Redesigning a minibinder for the SPbeta YonK protein

The target is the YonK domain-containing protein of Bacillus phage SPbeta.

Target sequence: MQGILGAVGKALITLQEAGEVIIEKTDELYLDEITYYVEETLKGVKAAYKIEEIEPKVKLKITLQ

Starting binder: DENIIFEFLKIILQILLIARAAGGGPSFKKILRFILNVLQEIDNEKDPKDADELMRRNFPQVQKFLKKLEKAKKKQEKKKKKQ

Computed backbone of the complex, before any changes:
């Protein structure tokens, strides 16, 4: 069972390593639950980023600018 | 509580961003493993009070990692200027 902080942590690590990350919903977590924490954390450190929706409510991409 | 969650996540992201600039290394891999393990443990806590306590308990250690990485970054910058 994957929790929200685990998903957010992995997304932040991928963002750091690659400058971009694809975030997908899971069996237990809606897409906006994961992206809310990622986005608010990025805002909190004043990082520049953009979001591209790949598949509504299923998959999106965040890219550091 | 959301406030402590975001404070915790902000420190973690600061660690990640500094490590990216410094180029990583074996110490960074250990810090990543620690961070992921702590996040998983926090997710496993069913009682919000226990999750908050776990975050508060680990706050000093993640701040220590951030400080260590900031020192390492400054040391690396000094070596580059000498070359």
């Amino acid at each position: 069972m994957q929790g929200i902080l685990g998903a957010v942590g992995k997304a932040l690590i991928t963002l750091q390593e690659a400058g971009e990350v694809i975030i997908e919903k899971t069996d237990e977590l809606y897409l906006d639950e994961i992206t809310y924490y990622v986005e608010e954390t990025l805002k909190g450190v004043k990082a520049a980023y953009k979001i591209e929706e790949i598949e509504p409510k299923v998959k999106l991409k965040i890219t550091l600018q | 509580d959301e406030n402590i969650i975001f404070e915790f996540l902000k420190i973690i992201l600061q660690i990640l961003l500094i490590a990216r600039a410094a180029g990583g290394g074996p110490s960074f891999k250990k810090i990543l493993r620690f961070i992921l393990n702590v996040l998983q443990e926090i997710d496993n806590e069913k009682d919000p009070k226990d999750a908050d306590e776990l975050m508060r308990r680990n706050f000093p250690q993640v701040q220590k990692f951030l400080k260590k990485l900031e020192k390492a970054k400054k040391k690396q910058e000094k070596k580059k200027k000498k070359q």

All structures and binding effects here are computed rather than measured, so they may be mistaken.

1. Q: What does R20Q+N37D+L39A do to the starting binder? A: This variant is predicted to bind much more weakly. In the parent sequence, meaning the best design so far, R20 hydrogen-bonds to the backbone of target Q16, L39 rests against target L5, and N37 has no lasting contact. The variant cannot be placed reliably on the target, and no single swap can be blamed.

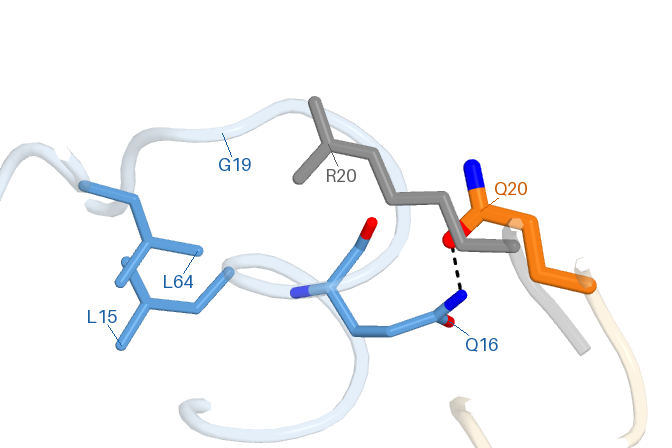
Binder swap R20Q near target L15, Q16, G19 and L64, with the old side chain gray, the new one orange and target residues blue. These views use one predicted model apiece and draw its polar contacts as dashes; the description keeps to bonds found in a majority of the models.

2. Q: How does L13I+L39F fare? A: Predicted binding is far weaker, with no dependable bound structure. Binder L13 normally sits among target L12, T41, L42 and V45, while binder L39 meets target L5. Both swaps stay hydrophobic, so shape may be the problem: isoleucine branches closer to the backbone, and phenylalanine is bulkier.

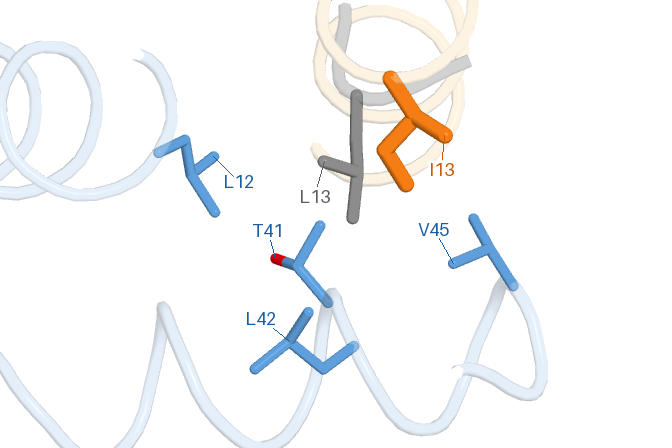
L13I, overlaid on the parent's pose, with target L12, T41, L42 and V45.

3. Q: What about I5F+L39M+D43F? A: It is predicted to bind much more weakly, and its position on the target is uncertain. In the parent sequence, I5 touches target Y37, L39 touches target L5, and D43 hydrogen-bonds to the backbone of target I4, L5 and G6. Phenylalanine cannot make those bonds, a plausible cost, although the other swaps may contribute.

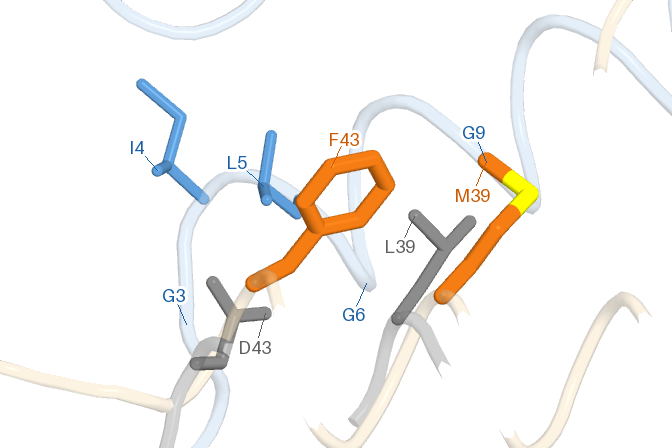
D43F and L39M, overlaid on the parent's pose, with target G3, I4, L5, G6 and G9.

4. Q: What happens with F6L+R20Q+G25P? A: The variant is predicted to bind much more tightly and becomes the parent sequence. In the binder's first helix, L6 keeps the contacts with target Y37 and E40 but leaves target Y36, which binder E2 now meets. Binder Q20 hydrogen-bonds to target Q16, whose backbone the arginine used to bond. Binder P25 has no stable contact but might stiffen its loop. The credit belongs to the set.

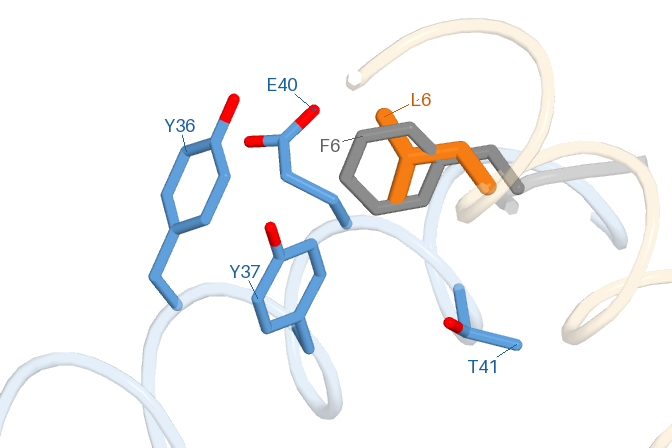
F6L beside target Y36, Y37, E40 and T41.

5. Q: Where does F28M+L32K lead? A: To tighter predicted binding, and both swaps are kept. In the binder's second helix, K32 preserves leucine's contact with target I13 while adding a hydrogen bond to target Q16 and a salt bridge to target E17. Lysine's greasy stem and charged tip seem suited to this border between nonpolar and polar surface. Binder M28 grazes target Q16, where F28 had no lasting contact, and binder L36 gains target K10. Neither swap is tested alone.

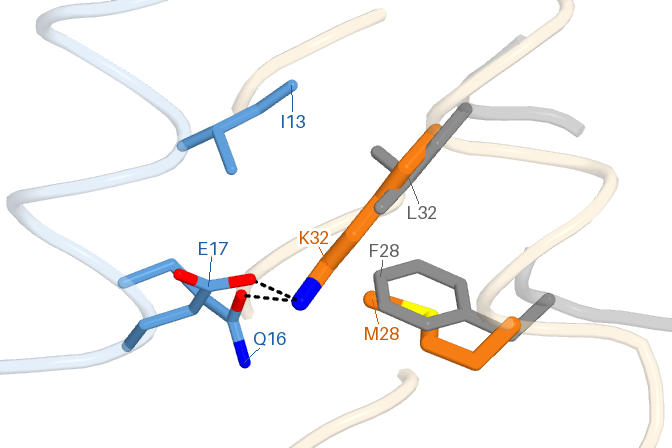
L32K and F28M with target I13, Q16 and E17.

6. Q: What is the effect of K10H+L36W+L39Y? A: The binder is predicted to bind far more weakly. In the parent sequence, K10 lies against target G44, L36 against target G9, K10 and I13, and L39 against target L5. Large rings may not fit so close to the target's helices, but there is no trustworthy model of the complex to confirm this.

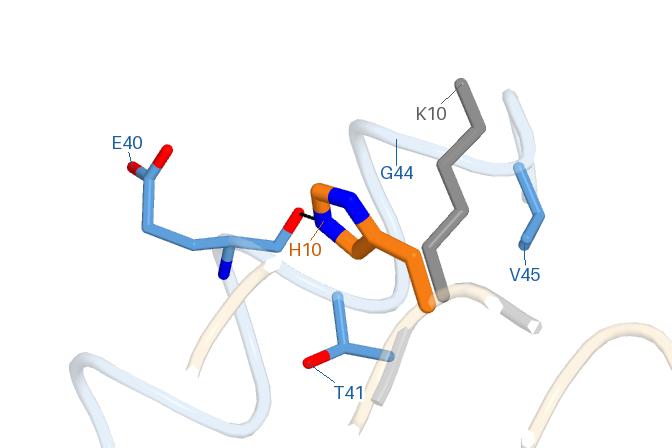
K10H near target E40, T41, G44 and V45.

7. Q: And I42V on its own? A: This variant is predicted to bind more tightly and takes over as the parent sequence. Valine is one carbon smaller and still touches target L5 from the second helix. Binder I5 now reaches target L5 too, while binder K32 loses its packing against target E17. The smaller side chain may let the helices settle differently around target L5.

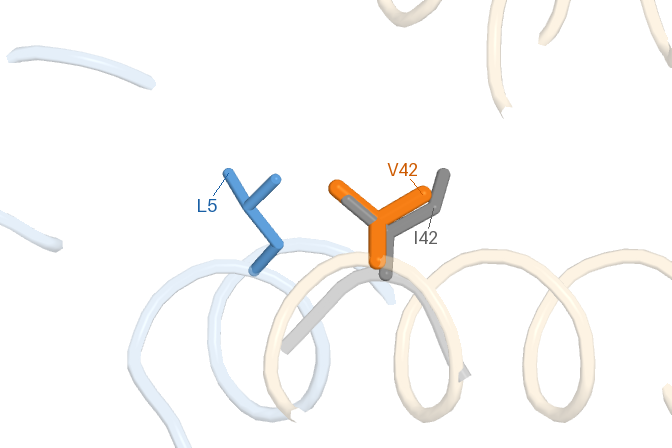
I42V next to target L5.

8. Q: How does Q14E+L39A compare? A: Much weaker binding is predicted. Binder position 14 still touches target V45, and position 39 still touches target L5, but alanine offers far less surface than leucine. Among other shifts, binder I5 loses target L5 and binder L36 loses target G9. This variant alone cannot separate the smaller side chain from the added charge.

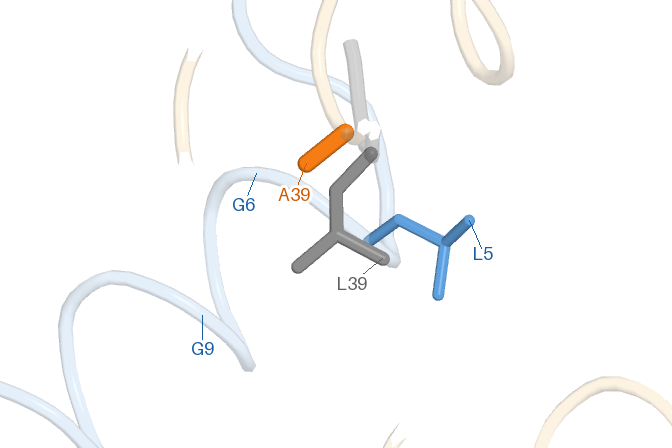
L39A with target L5, G6 and G9.

9. Q: What does K67A do? A: Predicted binding is about the same, so the parent sequence stays. Neither lysine nor alanine at this spot in the binder's third helix keeps contact with the target, which probably explains the indifference.

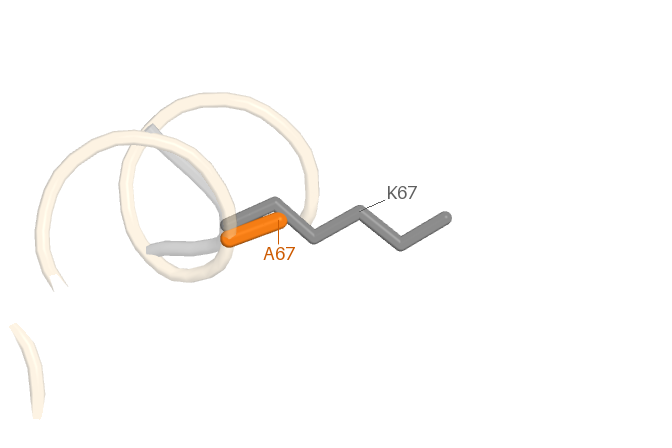
K67A, with no target residue close enough to draw.

10. Q: What comes of A21K+P26R? A: The pair is predicted to bind more weakly. Binder positions 21, in the first helix, and 26, in the following loop, have no persistent target contact before or after. Elsewhere, binder I5 loses target L5, while binder Q20 and K32 gain packing against target Q16 and E17, respectively. These contacts do not clearly explain the decline.

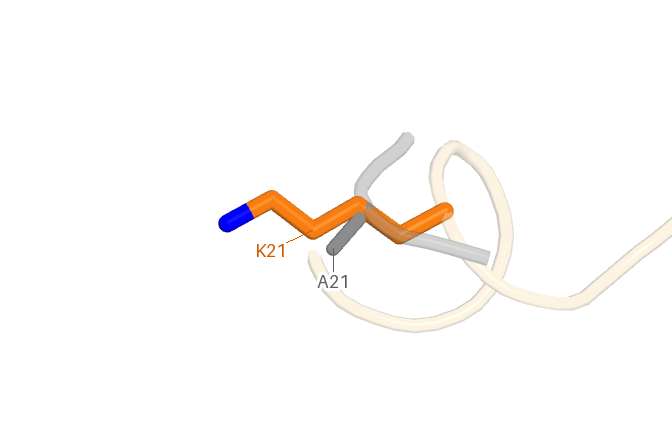
A21K, with no target residue near enough to show.

11. Q: How about K78A? A: It leaves predicted binding essentially unchanged and is not kept. This is another third-helix position where neither the old nor the new side chain engages the target.

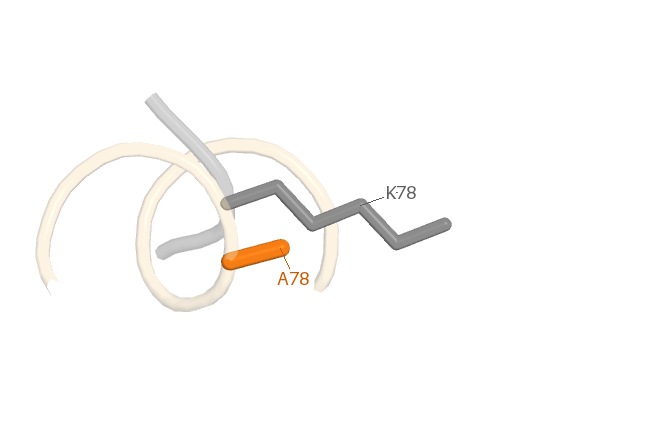
K78A, with no target residue within drawing range.

12. Q: What happens with L39A alone? A: It is predicted to bind much more weakly. Binder A39 still touches target L5, but binder I5 loses that residue and binder L36 loses target G9. New contacts, including binder L9 with target L5 and a hydrogen bond from binder Q20 to target Q16, do not compensate. Leucine's bulk probably fills out this hydrophobic patch, and its removal could account for variant 8 as well.

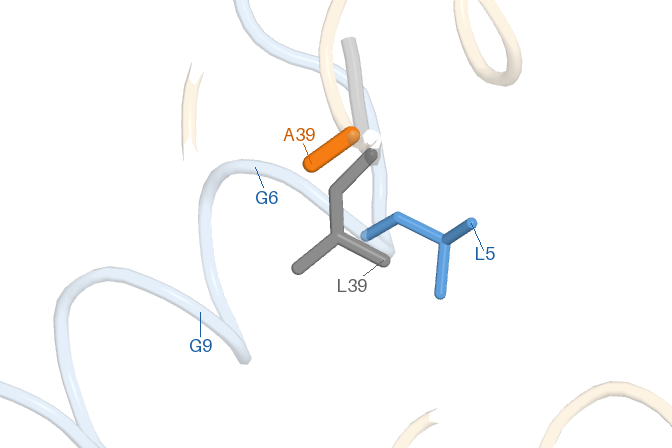
L39A beside target L5, G6 and G9.

13. Q: How does K30R+L39A+K74A turn out? A: The prediction is for far weaker binding. Binder positions 30 and 74 stay out of steady contact with the target. Alanine 39 still meets target L5, but the contact losses of variant 12 recur, and binder K10 also loses target V45. L39A is the likely cause.

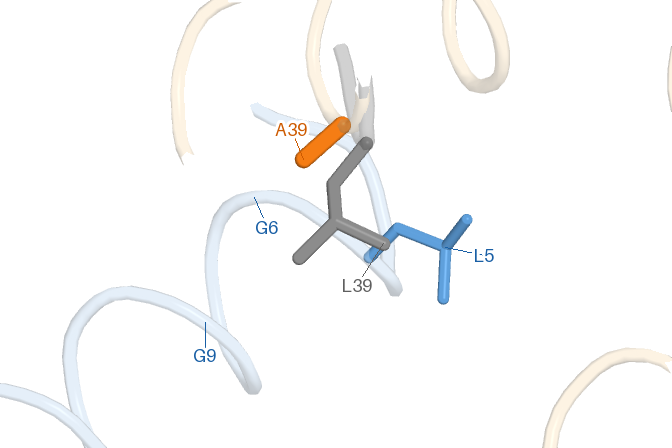
L39A and nearby target L5, G6 and G9.

14. Q: What does L17V change? A: The variant is predicted to bind more weakly. In the binder's first helix, L17 only brushes target V45 and L64, and valine touches target Q16 instead. Binder L13 loses target L12, and binder K32 loses its hydrogen bond to target Q16. A residue at the rim may thus help position its neighbours.

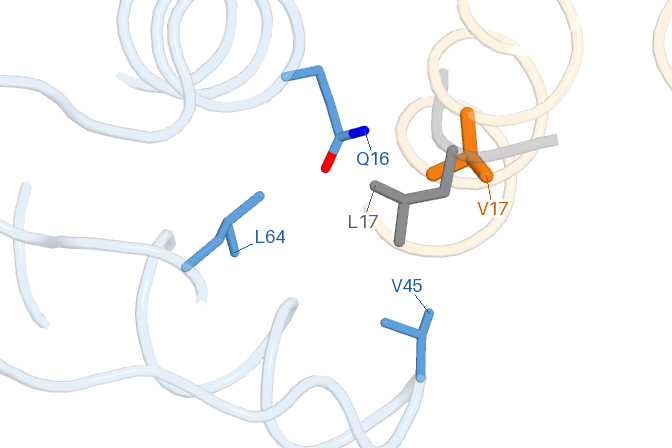
L17V with target Q16, V45 and L64.

15. Q: What follows from L13W? A: Weaker binding is predicted. Tryptophan keeps leucine's contacts with target L12, L42 and V45, gives up target T41, and extends to target L15, Q16 and L64. Meanwhile, the hydrogen bond from binder K32 to target Q16 disappears. The large ring may disturb the surrounding fit even as it reaches further.

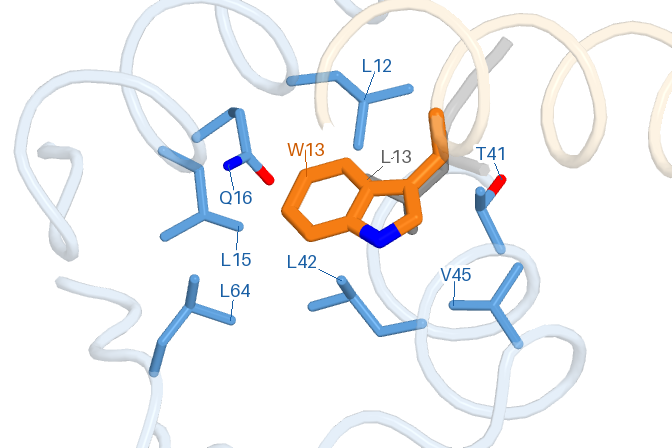
L13W among target L12, L15, Q16, T41, L42, V45 and L64.

16. Q: What is the result of I35V+L39A+E77D? A: This combination is predicted to bind much more weakly. Binder positions 35 and 77 make no stable target contact in either form. The shortened side chain at 39 remains against target L5, and binder L36 again loses target G9, consistent with the effect of L39A alone.

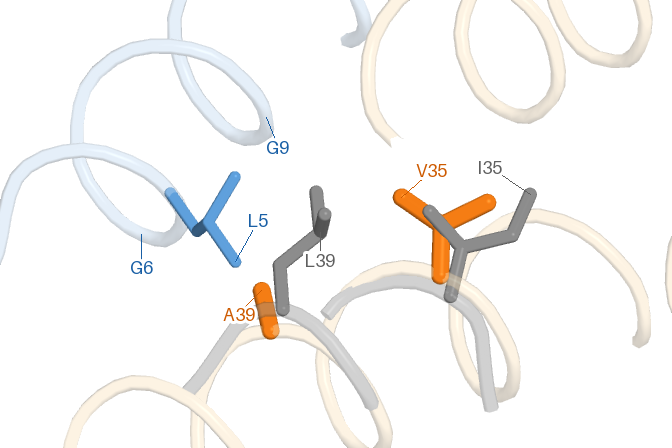
L39A and I35V with target L5, G6 and G9.

17. Q: How does L13H perform? A: It is predicted to bind far more weakly. Histidine retains target T41 and V45 but loses target L12 and L42, and binder K32 no longer hydrogen-bonds to target Q16. A polar ring is probably a poor match for a pocket lined with leucines.

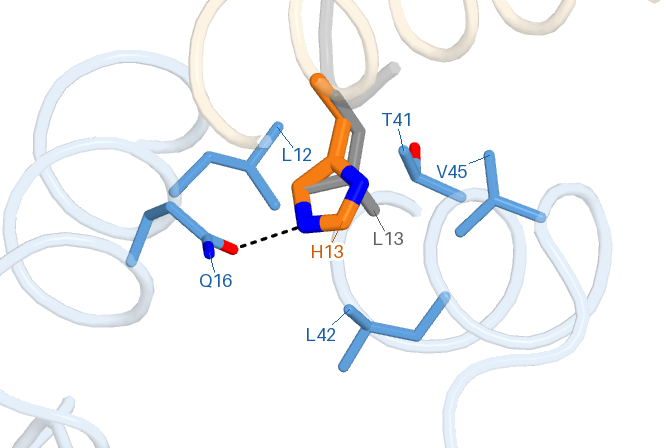
L13H with target L12, Q16, T41, L42 and V45.

The best design overall is variant 7, which carries F6L+R20Q+G25P+F28M+L32K+I42V. It is predicted to bind much more tightly than the starting binder, and its interface is modelled with confidence.

Final binder: DENIILEFLKIILQILLIAQAAGGPPSMKKIKRFILNVLQEVDNEKDPKDADELMRRNFPQVQKFLKKLEKAKKKQEKKKKKQ

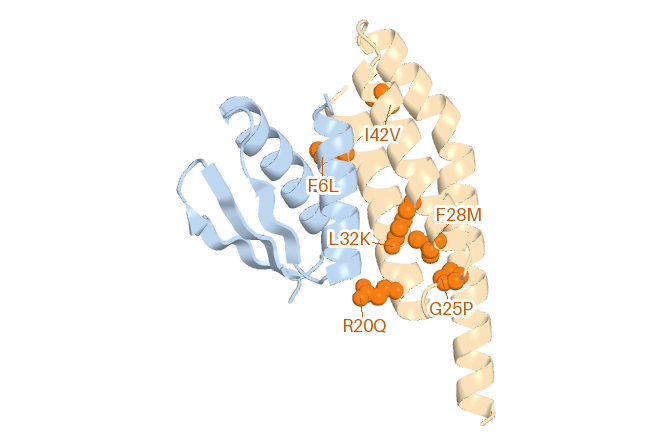
The final complex, with the target pale blue, the binder pale orange and side chains that differ from the start as orange spheres.

For this target, the predictions favor a core of medium-sized aliphatic side chains on the binder's first two helices. On the first, binder I5, L6 and L9 gather around target Y37, binder L13 sits among target L12, T41, L42 and V45, and binder L16 covers target L12, I13 and Q16. On the second, binder L36 lies over target G9, K10 and I13, while binder L39 and V42 meet target L5. Single swaps support leucine at binder positions 13, 17 and 39, and valine over isoleucine at 42.

Around that core, the favored design uses polar partners: binder E2 bonds to target Y36, binder K32 to target Q16 and E17, and binder D43 to the backbone of target L5 and G6, although none is tested in isolation. The models argue against alanine at binder position 39, histidine or tryptophan at 13, valine at 17, and the A21K+P26R pair. Aromatic residues at 36, 39 and 43 appear only in poorly faring combinations, so they are suspect but unproven, while trimming the third-helix lysines at 67 or 78 makes little predicted difference.